# Substitutions in a minibinder against BolA-like protein 2

The target is BolA-like protein 2 from Endopterygota: MALPAKIRNPSKILRFFSIKRLLSEINSPLRMVYTEEHLKDKLQKGLDATHVEVVDESDGCGGKFSCIIVSEKFKGKPLLQRHRLVNTVLQEELKTIHAFSQKTFTPEQWEENQN

The starting minibinder is: GSLDDEIYSVTIRDEDAGLLFTIFLAFDKDQIKAAIDYDDEVKPIKIEIISRDGNTYRVEIDFNGYRYRFDIIDREIDFNSFRRIQ

The two are predicted to dock like this:
């Protein structure tokens, strides 16, 4: 009966999956680090946005973002309703993001802003 | 202009205080008016101007038992200046 070849390097496997490091990752509060691309994609899909800009304002930590969102869904909505609509789309991300600014435009407002 | 006053908000998480709230700013000549959306309620809040240098205002607010300081530059909140001071 031959031993399986996959047992030959058990110490190398244990070094890649240190029990101490794994337990630390499991027992520590996880902080999701979101990217500009993640937020942009979610805003584009969630708001049917025609234009989205997202900038990470943190020191690469992904905790502070500013964005510009252009959507027909903002038509007829005051700032409070626009803010809540956006924050609903990002409700999971806002559990860990420290600061999030938004500027919201209808496509008509956006066109005027660029002139 | 007036369009910027209607399109801008900042949502802040103060994790140590367990707070998530949104600040709205409105500018009327030399006055800055503020409101906070928290726990599904919007309330006006007093904004105290500590100093002004051109289009930069250093301000403080009291909210929910805490005091915050931040800069407003060209009608936008500077995230890197935002801090709880009490």
């Amino acid at each position: 009966m031959a031993l399986p070849a996959k047992i030959r390097n058990p110490s190398k496997i244990l070094r890649f999956f240190s029990i101490k490091r794994l337990l630390s990752e499991i027992n520590s509060p996880l902080r999701m680090v979101y990217t500009e691309e993640h937020l942009k994609d979610k805003l584009q899909k969630g708001l049917d946005a025609t234009h989205v800009e997202v900038v990470d304002e943190s020191d690469g930590c992904g905790g502070k973002f500013s964005c510009i969102i252009v959507s027909e869904k903002f038509k007829g909505k005051p700032l409070l309703q626009r803010h809540r609509l956006v924050n609903t789309v990002l409700q999971e991300e806002l559990k860990t993001i420290h600061a999030f600014s938004q500027k919201t435009f209808t496509p008509e407002q956006w066109e005027e802003n660029q002139n | 202009g007036s369009l910027d006053d209607e399109i801008y908000s900042v949502t802040i998480r103060d994790e140590d205080a367990g707070l998530l709230f949104t600040i709205f700013l409105a500018f009327d000549k030399d006055q800055i008016k503020a409101a906070i959306d928290y726990d599904d309620e919007v309330k006006p809040i007093k904004i105290e101007i500590i100093s002004r240098d051109g289009n930069t205002y250093r301000v403080e607010i009291d909210f929910n038992g805490y005091r915050y300081r931040f800069d407003i530059i060209d009608r936008e909140i500077d995230f890197n200046s935002f801090r709880r001071i009490q």

All structures and outcomes here are computed rather than measured, with each effect judged by comparing predicted interfaces.

## Trial 1: tyrosine in place of Phe24

Phe24, in the binder's second strand, rests against the target's helical Leu79, Leu80 and His83. Tyrosine is predicted to diminish binding. It loses Leu79, and binder Thr22 releases target His83, suggesting that the added hydroxyl shifts the packing.

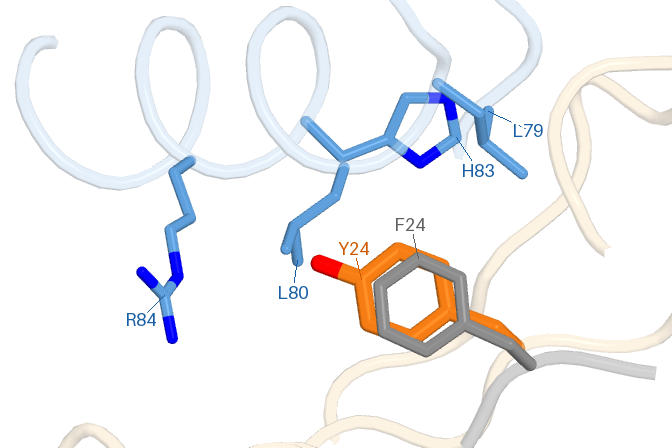
Tyrosine (orange) replaces Phe24 (gray) beside target Leu79, Leu80 and His83 (blue). Throughout, dashed lines are the polar contacts of just the one model drawn; the text follows the consensus of the predictions, so the two can differ.

## Trial 2: glutamate in place of Asp37

The binder's third-strand Asp37 hydrogen-bonds to target His83 and forms a salt bridge with Arg84. Glutamate is predicted to be very damaging. The salt bridge survives but the hydrogen bond does not, so length probably matters alongside charge.

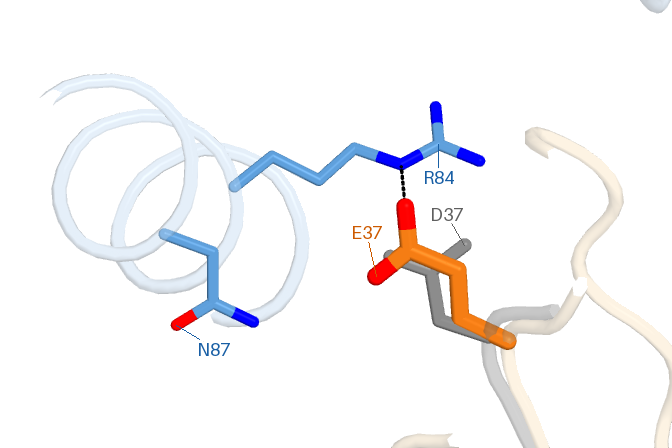
Glutamate replaces Asp37 near target Arg84 and Asn87, with the old binder overlaid on the new pose.

## Trial 3: leucine in place of Ser2, proline in place of Asp4

Neither original residue, in the binder's opening loop, touches the target steadily. The pair is predicted to boost binding and enters the running best. Leu2 reaches target Gln109, while Pro4 makes no steady contact but may stiffen the loop. Neither can be credited alone.

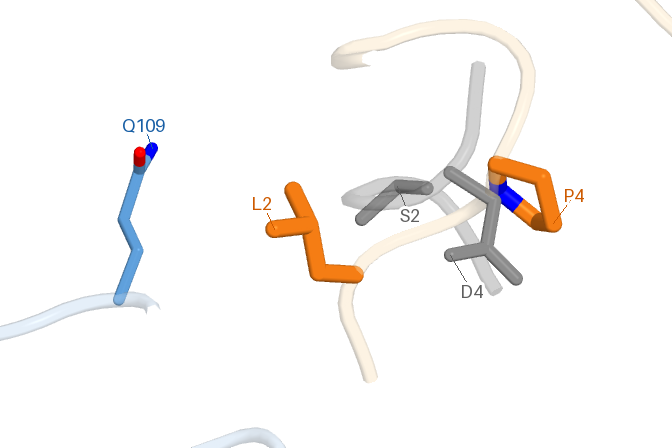
Leucine and proline replace Ser2 and Asp4, shown with target Gln109.

## Trial 4: tyrosine in place of Phe24

With the new loop, binder Phe24 still meets target Leu79, Leu80 and His83. Here tyrosine is predicted to diminish binding sharply. The ring again loses Leu79, and binder Ile7 loses its backbone hydrogen bond to target Thr104, suggesting a disturbance that spreads.

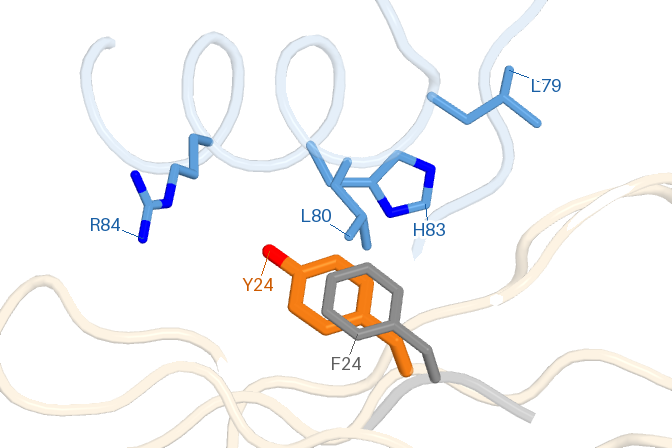
Tyrosine replaces Phe24 near target Leu79, Leu80 and His83.

## Trial 5: methionine in place of Tyr8

Tyr8, in the binder's first strand, lies against target Ser101 and Lys103. The substitution is predicted to be highly damaging. Methionine only grazes the target, and binder Ile7 loses target Thr104 and Phe105. A broad ring may brace the paired strands better than a flexible chain.

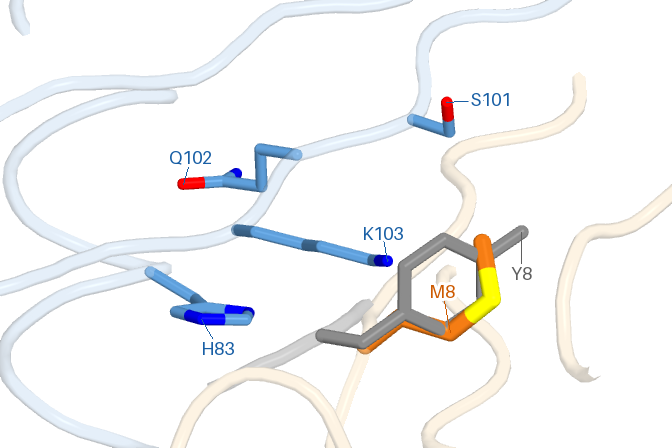
Methionine replaces Tyr8 near target Ser101, Gln102 and Lys103.

## Trial 6: leucine in place of Phe24

Binder Phe24 spans target Leu79, Leu80 and His83. Leucine is predicted to diminish binding greatly. It misses Leu79, and binder Ile7 again loses its bond to target Thor104. Hydrophobicity without the ring's reach appears insufficient.

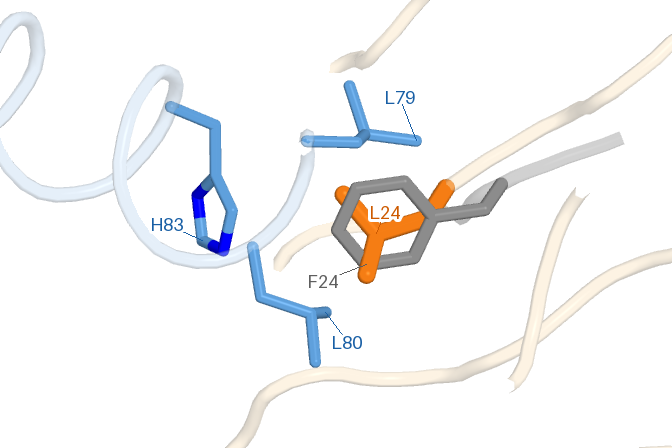
Leucine replaces Phe24 beside target Leu79, Leu80 and His83.

## Trial 7: proline in place of Ile7, phenylalanine in place of Asn80

In the binder's loops, Ile7 touches target Lys103 and Phe105 and bonds to Thr104, while Asn80 brushes target Glu57 and Lys64. The pair is predicted to be tolerated, leaving the running best unchanged. Pro7 keeps the backbone bond and Phe105 contact, which may be what matters, and Phe80 meets Glu57.

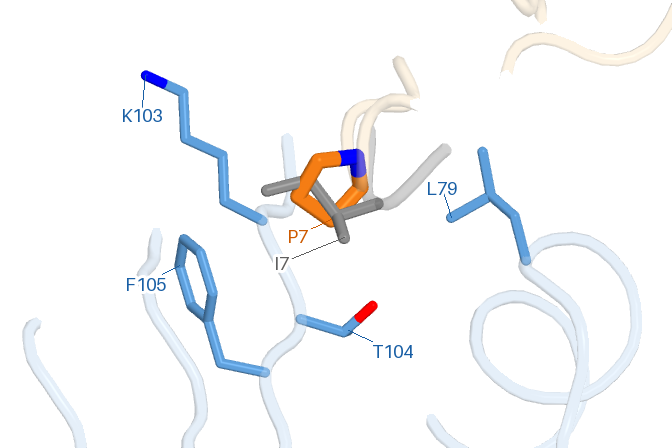
Proline replaces Ile7 near target Lys103, Thr104 and Phe105.

## Trial 8: methionine in place of Phe79

From a binder loop, Phe79 contacts target Glu57, Lys64, Ala99 and Ser101. Methionine is predicted to be advantageous and is carried forward. It trades Lys64 for target Ser66 and Phe100, and binder Asn80 gains a hydrogen bond to Glu57's backbone. A flexible chain may follow this sheet surface more closely.

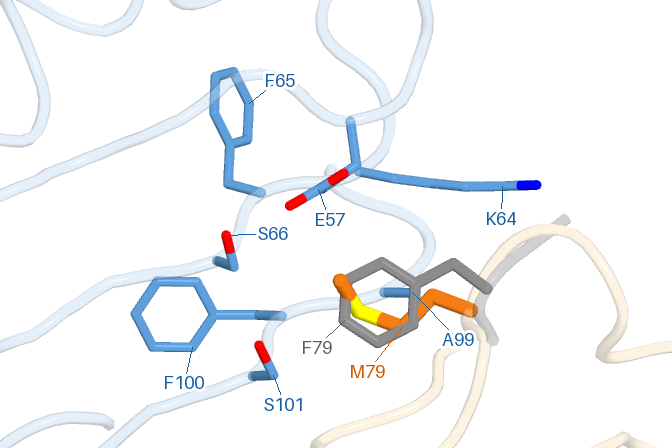
Methionine replaces Phe79 among target Glu57, Ser66, Ala99, Phe100 and Ser101.

## Trial 9: serine in place of Tyr8, asparagine in place of Met79

Binder Tyr8 now touches target Lys103, while Met79 covers the patch just described. Together the substitutions are predicted to be severely damaging. Ser8 has no steady contact, although Asn79 hydrogen-bonds to target Glu57, Ser101 and the Phe65 backbone. These bonds seemingly cannot offset lost packing, but either substitution could be responsible.

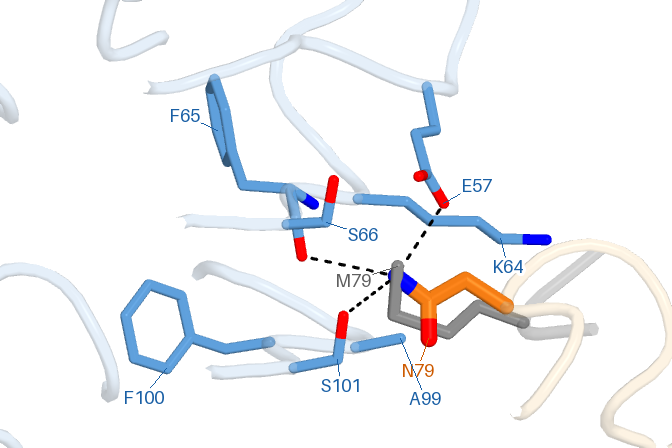
Asparagine replaces Met79 near target Glu57, Phe65 and Ser101.

## Trial 10: methionine in place of Arg13

The binder's first-strand Arg13 hydrogen-bonds to the backbones of target Leu94 and Lys95 and lies along Lys95 through His98. Methionine is predicted to leave binding about the same and is not adopted. It retains only the packing and backbone pairing with His98, so arginine's other contacts appear dispensable.

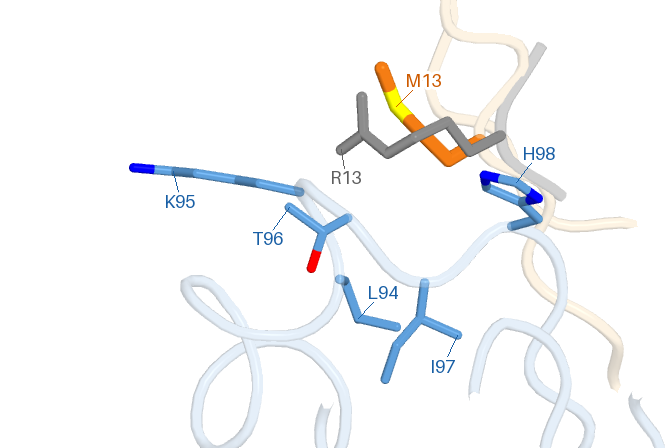
Methionine replaces Arg13 alongside target Leu94 through His98.

## Trial 11: lysines in place of Val10 and Thr11

In the binder's first strand, Val10 touches target Ser101, while Thr11 hydrogen-bonds to target Asn87 and pairs with Phe100's backbone. The lysines are predicted to diminish binding drastically. No reliable bound arrangement emerges, perhaps because long, charged chains fit poorly here.

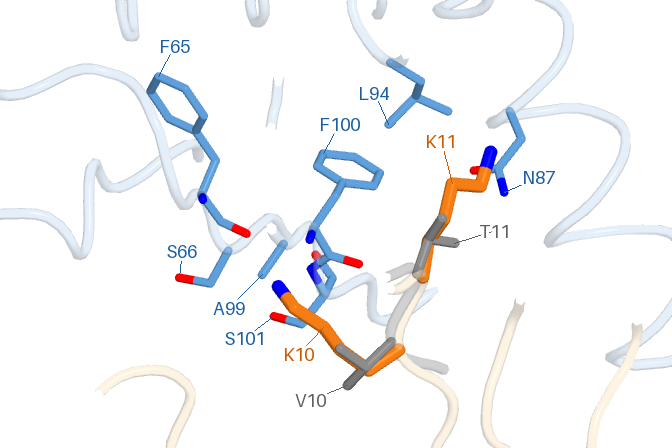
Lysines replace Val10 and Thr11, overlaid on the earlier pose near target Asn87, Phe100 and Ser101.

## Trial 12: leucine in place of Thr11

Binder Thr11 bonds to both target Asn87 and Phe100. Leucine is predicted to be very damaging. Backbone pairing with Phe100 persists, but the Asn87 bond disappears. Threonine's hydroxyl probably matters, as may its compact, strand-favoring shape.

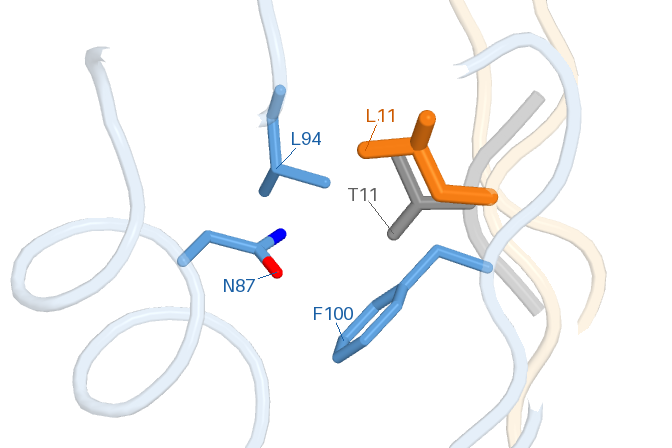
Leucine replaces Thr11 near target Asn87, Leu94 and Phe100.

## Trial 13: leucine in place of Phe24, glutamine in place of Asp37

Both binder residues touch target Leu80 and His83, with Phe24 also reaching Leu79 and Asp37 reaching Arg84. The combination is predicted to diminish binding steeply. Leu24 merely skims His83, and neutral Gln37 keeps only Leu80. Losing both packing and the salt bridge likely loosens the hold on this helix.

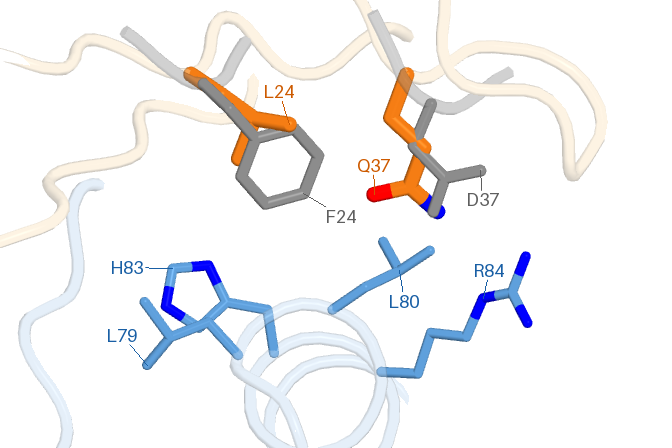
Leucine and glutamine replace Phe24 and Asp37 near target Leu80, His83 and Arg84.

## Trial 14: lysine in place of Thr11

Binder Thr11, the partner of target Asn87 and Phe100, changes while Val10 stays. Lysine alone is predicted to be severely damaging. The binder cannot be placed reliably, so contacts offer no explanation, but this substitution could suffice to account for trial 11.

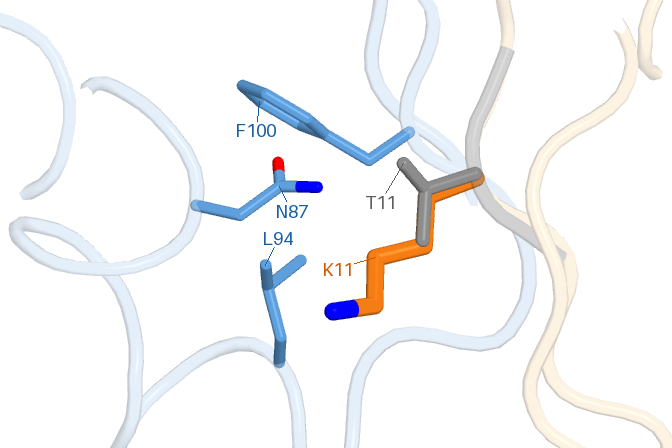
Lysine replaces Thr11 near target Asn87, Leu94 and Phe100.

## Trial 15: histidine in place of Val10, tryptophan in place of Asp37

Binder Val10 meets target Ser101, and Asp37 engages target Leu80, His83 and Arg84. This pair is predicted to diminish binding greatly. The modelled arrangement is uncertain. Added bulk and lost charge are plausible causes that cannot be separated.

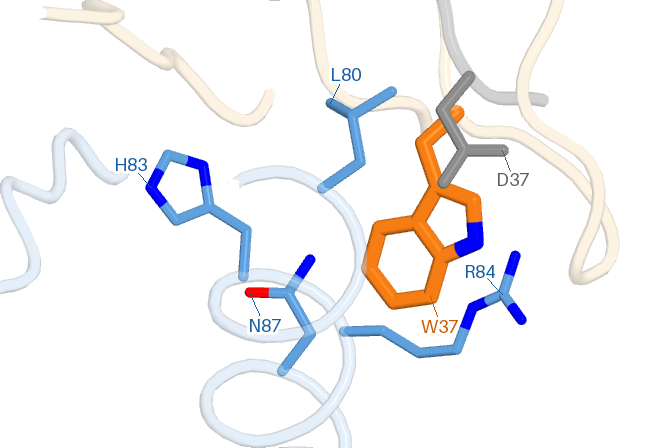
Tryptophan replaces Asp37 near target Leu80, His83 and Arg84.

## Trial 16: tyrosine in place of Phe24

In the binder carrying Met79, Phe24 still contacts target Leu79, Leu80 and His83. Tyrosine is predicted to boost binding and joins the running best. It keeps all three contacts, and binder Ile7 and Ser9 gain hydrogen bonds to His83 as Asp37 loses its own. Only Met79 distinguishes this variant from trial 4, so it may seat the binder in a way that accommodates the hydroxyl.

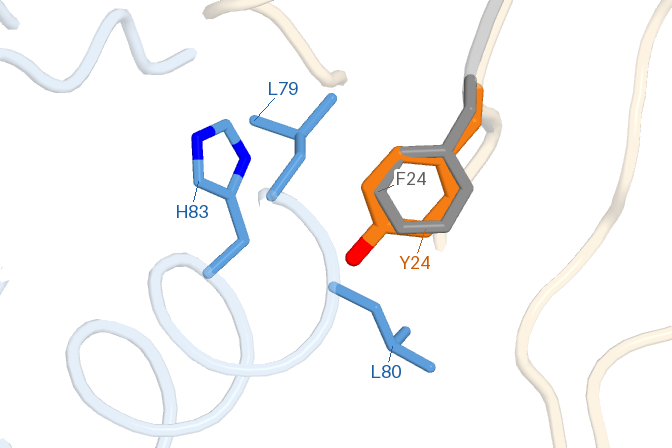
Tyrosine replaces Phe24 beside target Leu79, Leu80 and His83.

## Trial 17: tyrosine in place of Arg13

Binder Arg13 runs along target Leu94 through His98. Tyrosine is predicted to be tolerated but is not kept. It touches Lys95 and preserves the His98 backbone bond, again suggesting that the main chain matters most here.

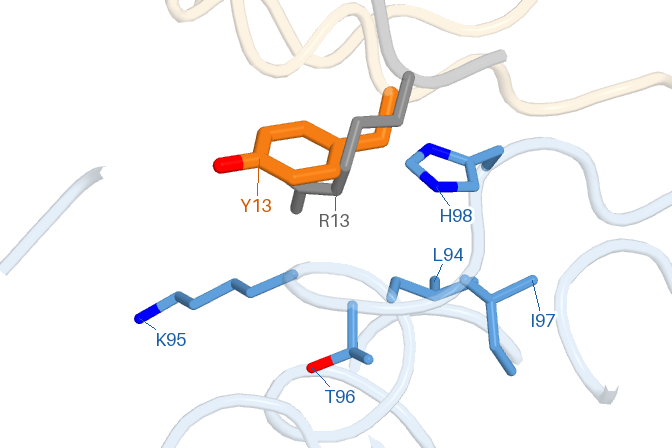
Tyrosine replaces Arg13 alongside target Leu94 through His98.

## Trial 18: histidine in place of Tyr24

Binder Tyr24 covers target Leu79, Leu80 and His83. Histidine is predicted to be highly damaging. It loses Leu79, and binder Ile7 no longer bonds to His83. The smaller, more polar ring probably covers the leucines poorly.

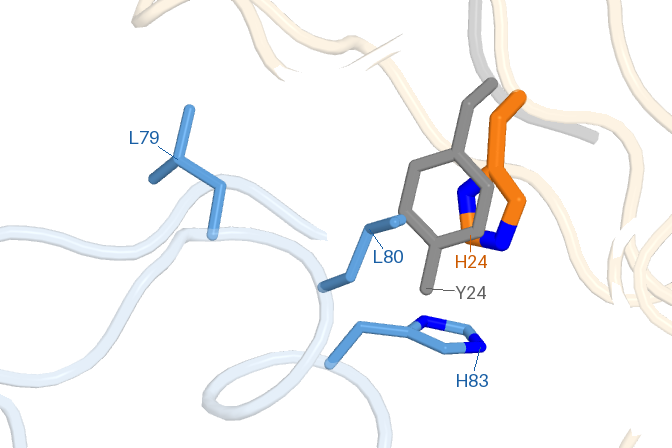
Histidine replaces Tyr24 near target Leu79, Leu80 and His83.

## Trial 19: glycine in place of Val10, alanine in place of Thr11

Binder Val10 contacts target Ser101, and Thr11 bonds to target Asn87 and Phe100. Trimming both is predicted to diminish binding sharply. No dependable complex results. Removing two β-branched side chains may destabilize the strand, besides sacrificing the hydroxyl.

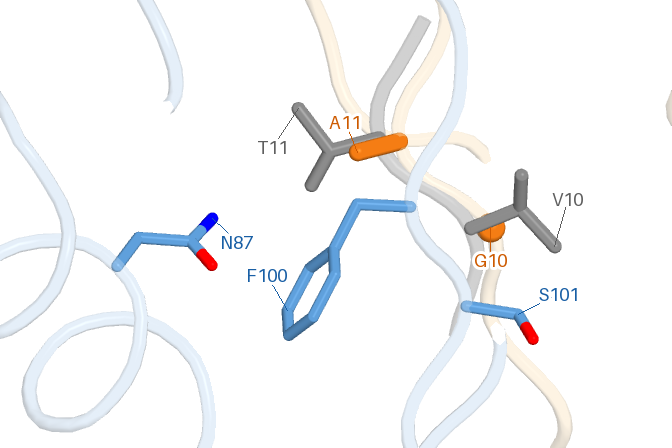
Glycine and alanine replace Val10 and Thr11, overlaid on the earlier pose near target Asn87, Phe100 and Ser101.

## The final design and what the target favors

The overall best comes from trial 16: GLLPDEIYSVTIRDEDAGLLFTIYLAFDKDQIKAAIDYDDEVKPIKIEIISRDGNTYRVEIDFNGYRYRFDIIDREIDMNSFRRIQ

Together, its Leu2, Pro4, Tyr24 and Met79 are predicted to boost binding greatly over the start.

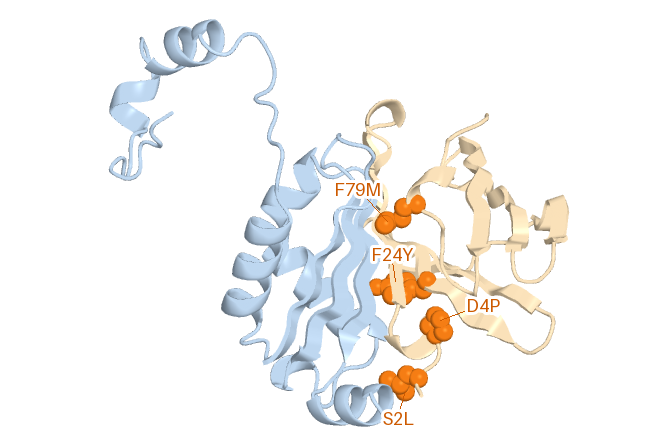
The final complex shows the target in pale blue and the binder in pale orange, with substituted side chains as orange spheres.

The predictions favor a binder whose residues 7, 9, 11 and 13 pair through their backbones with target Thr104, Gln102, Phe100 and His98. Along this stretch they prefer tyrosine at 8 and threonine at 11, the latter bonding to target Asn87. Positions 7 and 13 are more permissive, and Val10 is never tested alone.

Against the target helix, they favor a short acid at binder position 37 for Arg84, and a large aromatic ring at 24 that reaches Leu79 as well as Leu80 and His83. Tyrosine surpasses phenylalanine there only with flexible, hydrophobic methionine at binder position 79.

They argue against smaller side chains at 24, a longer acid at 37, removing the ring at 8, and leucine or lysine at 11.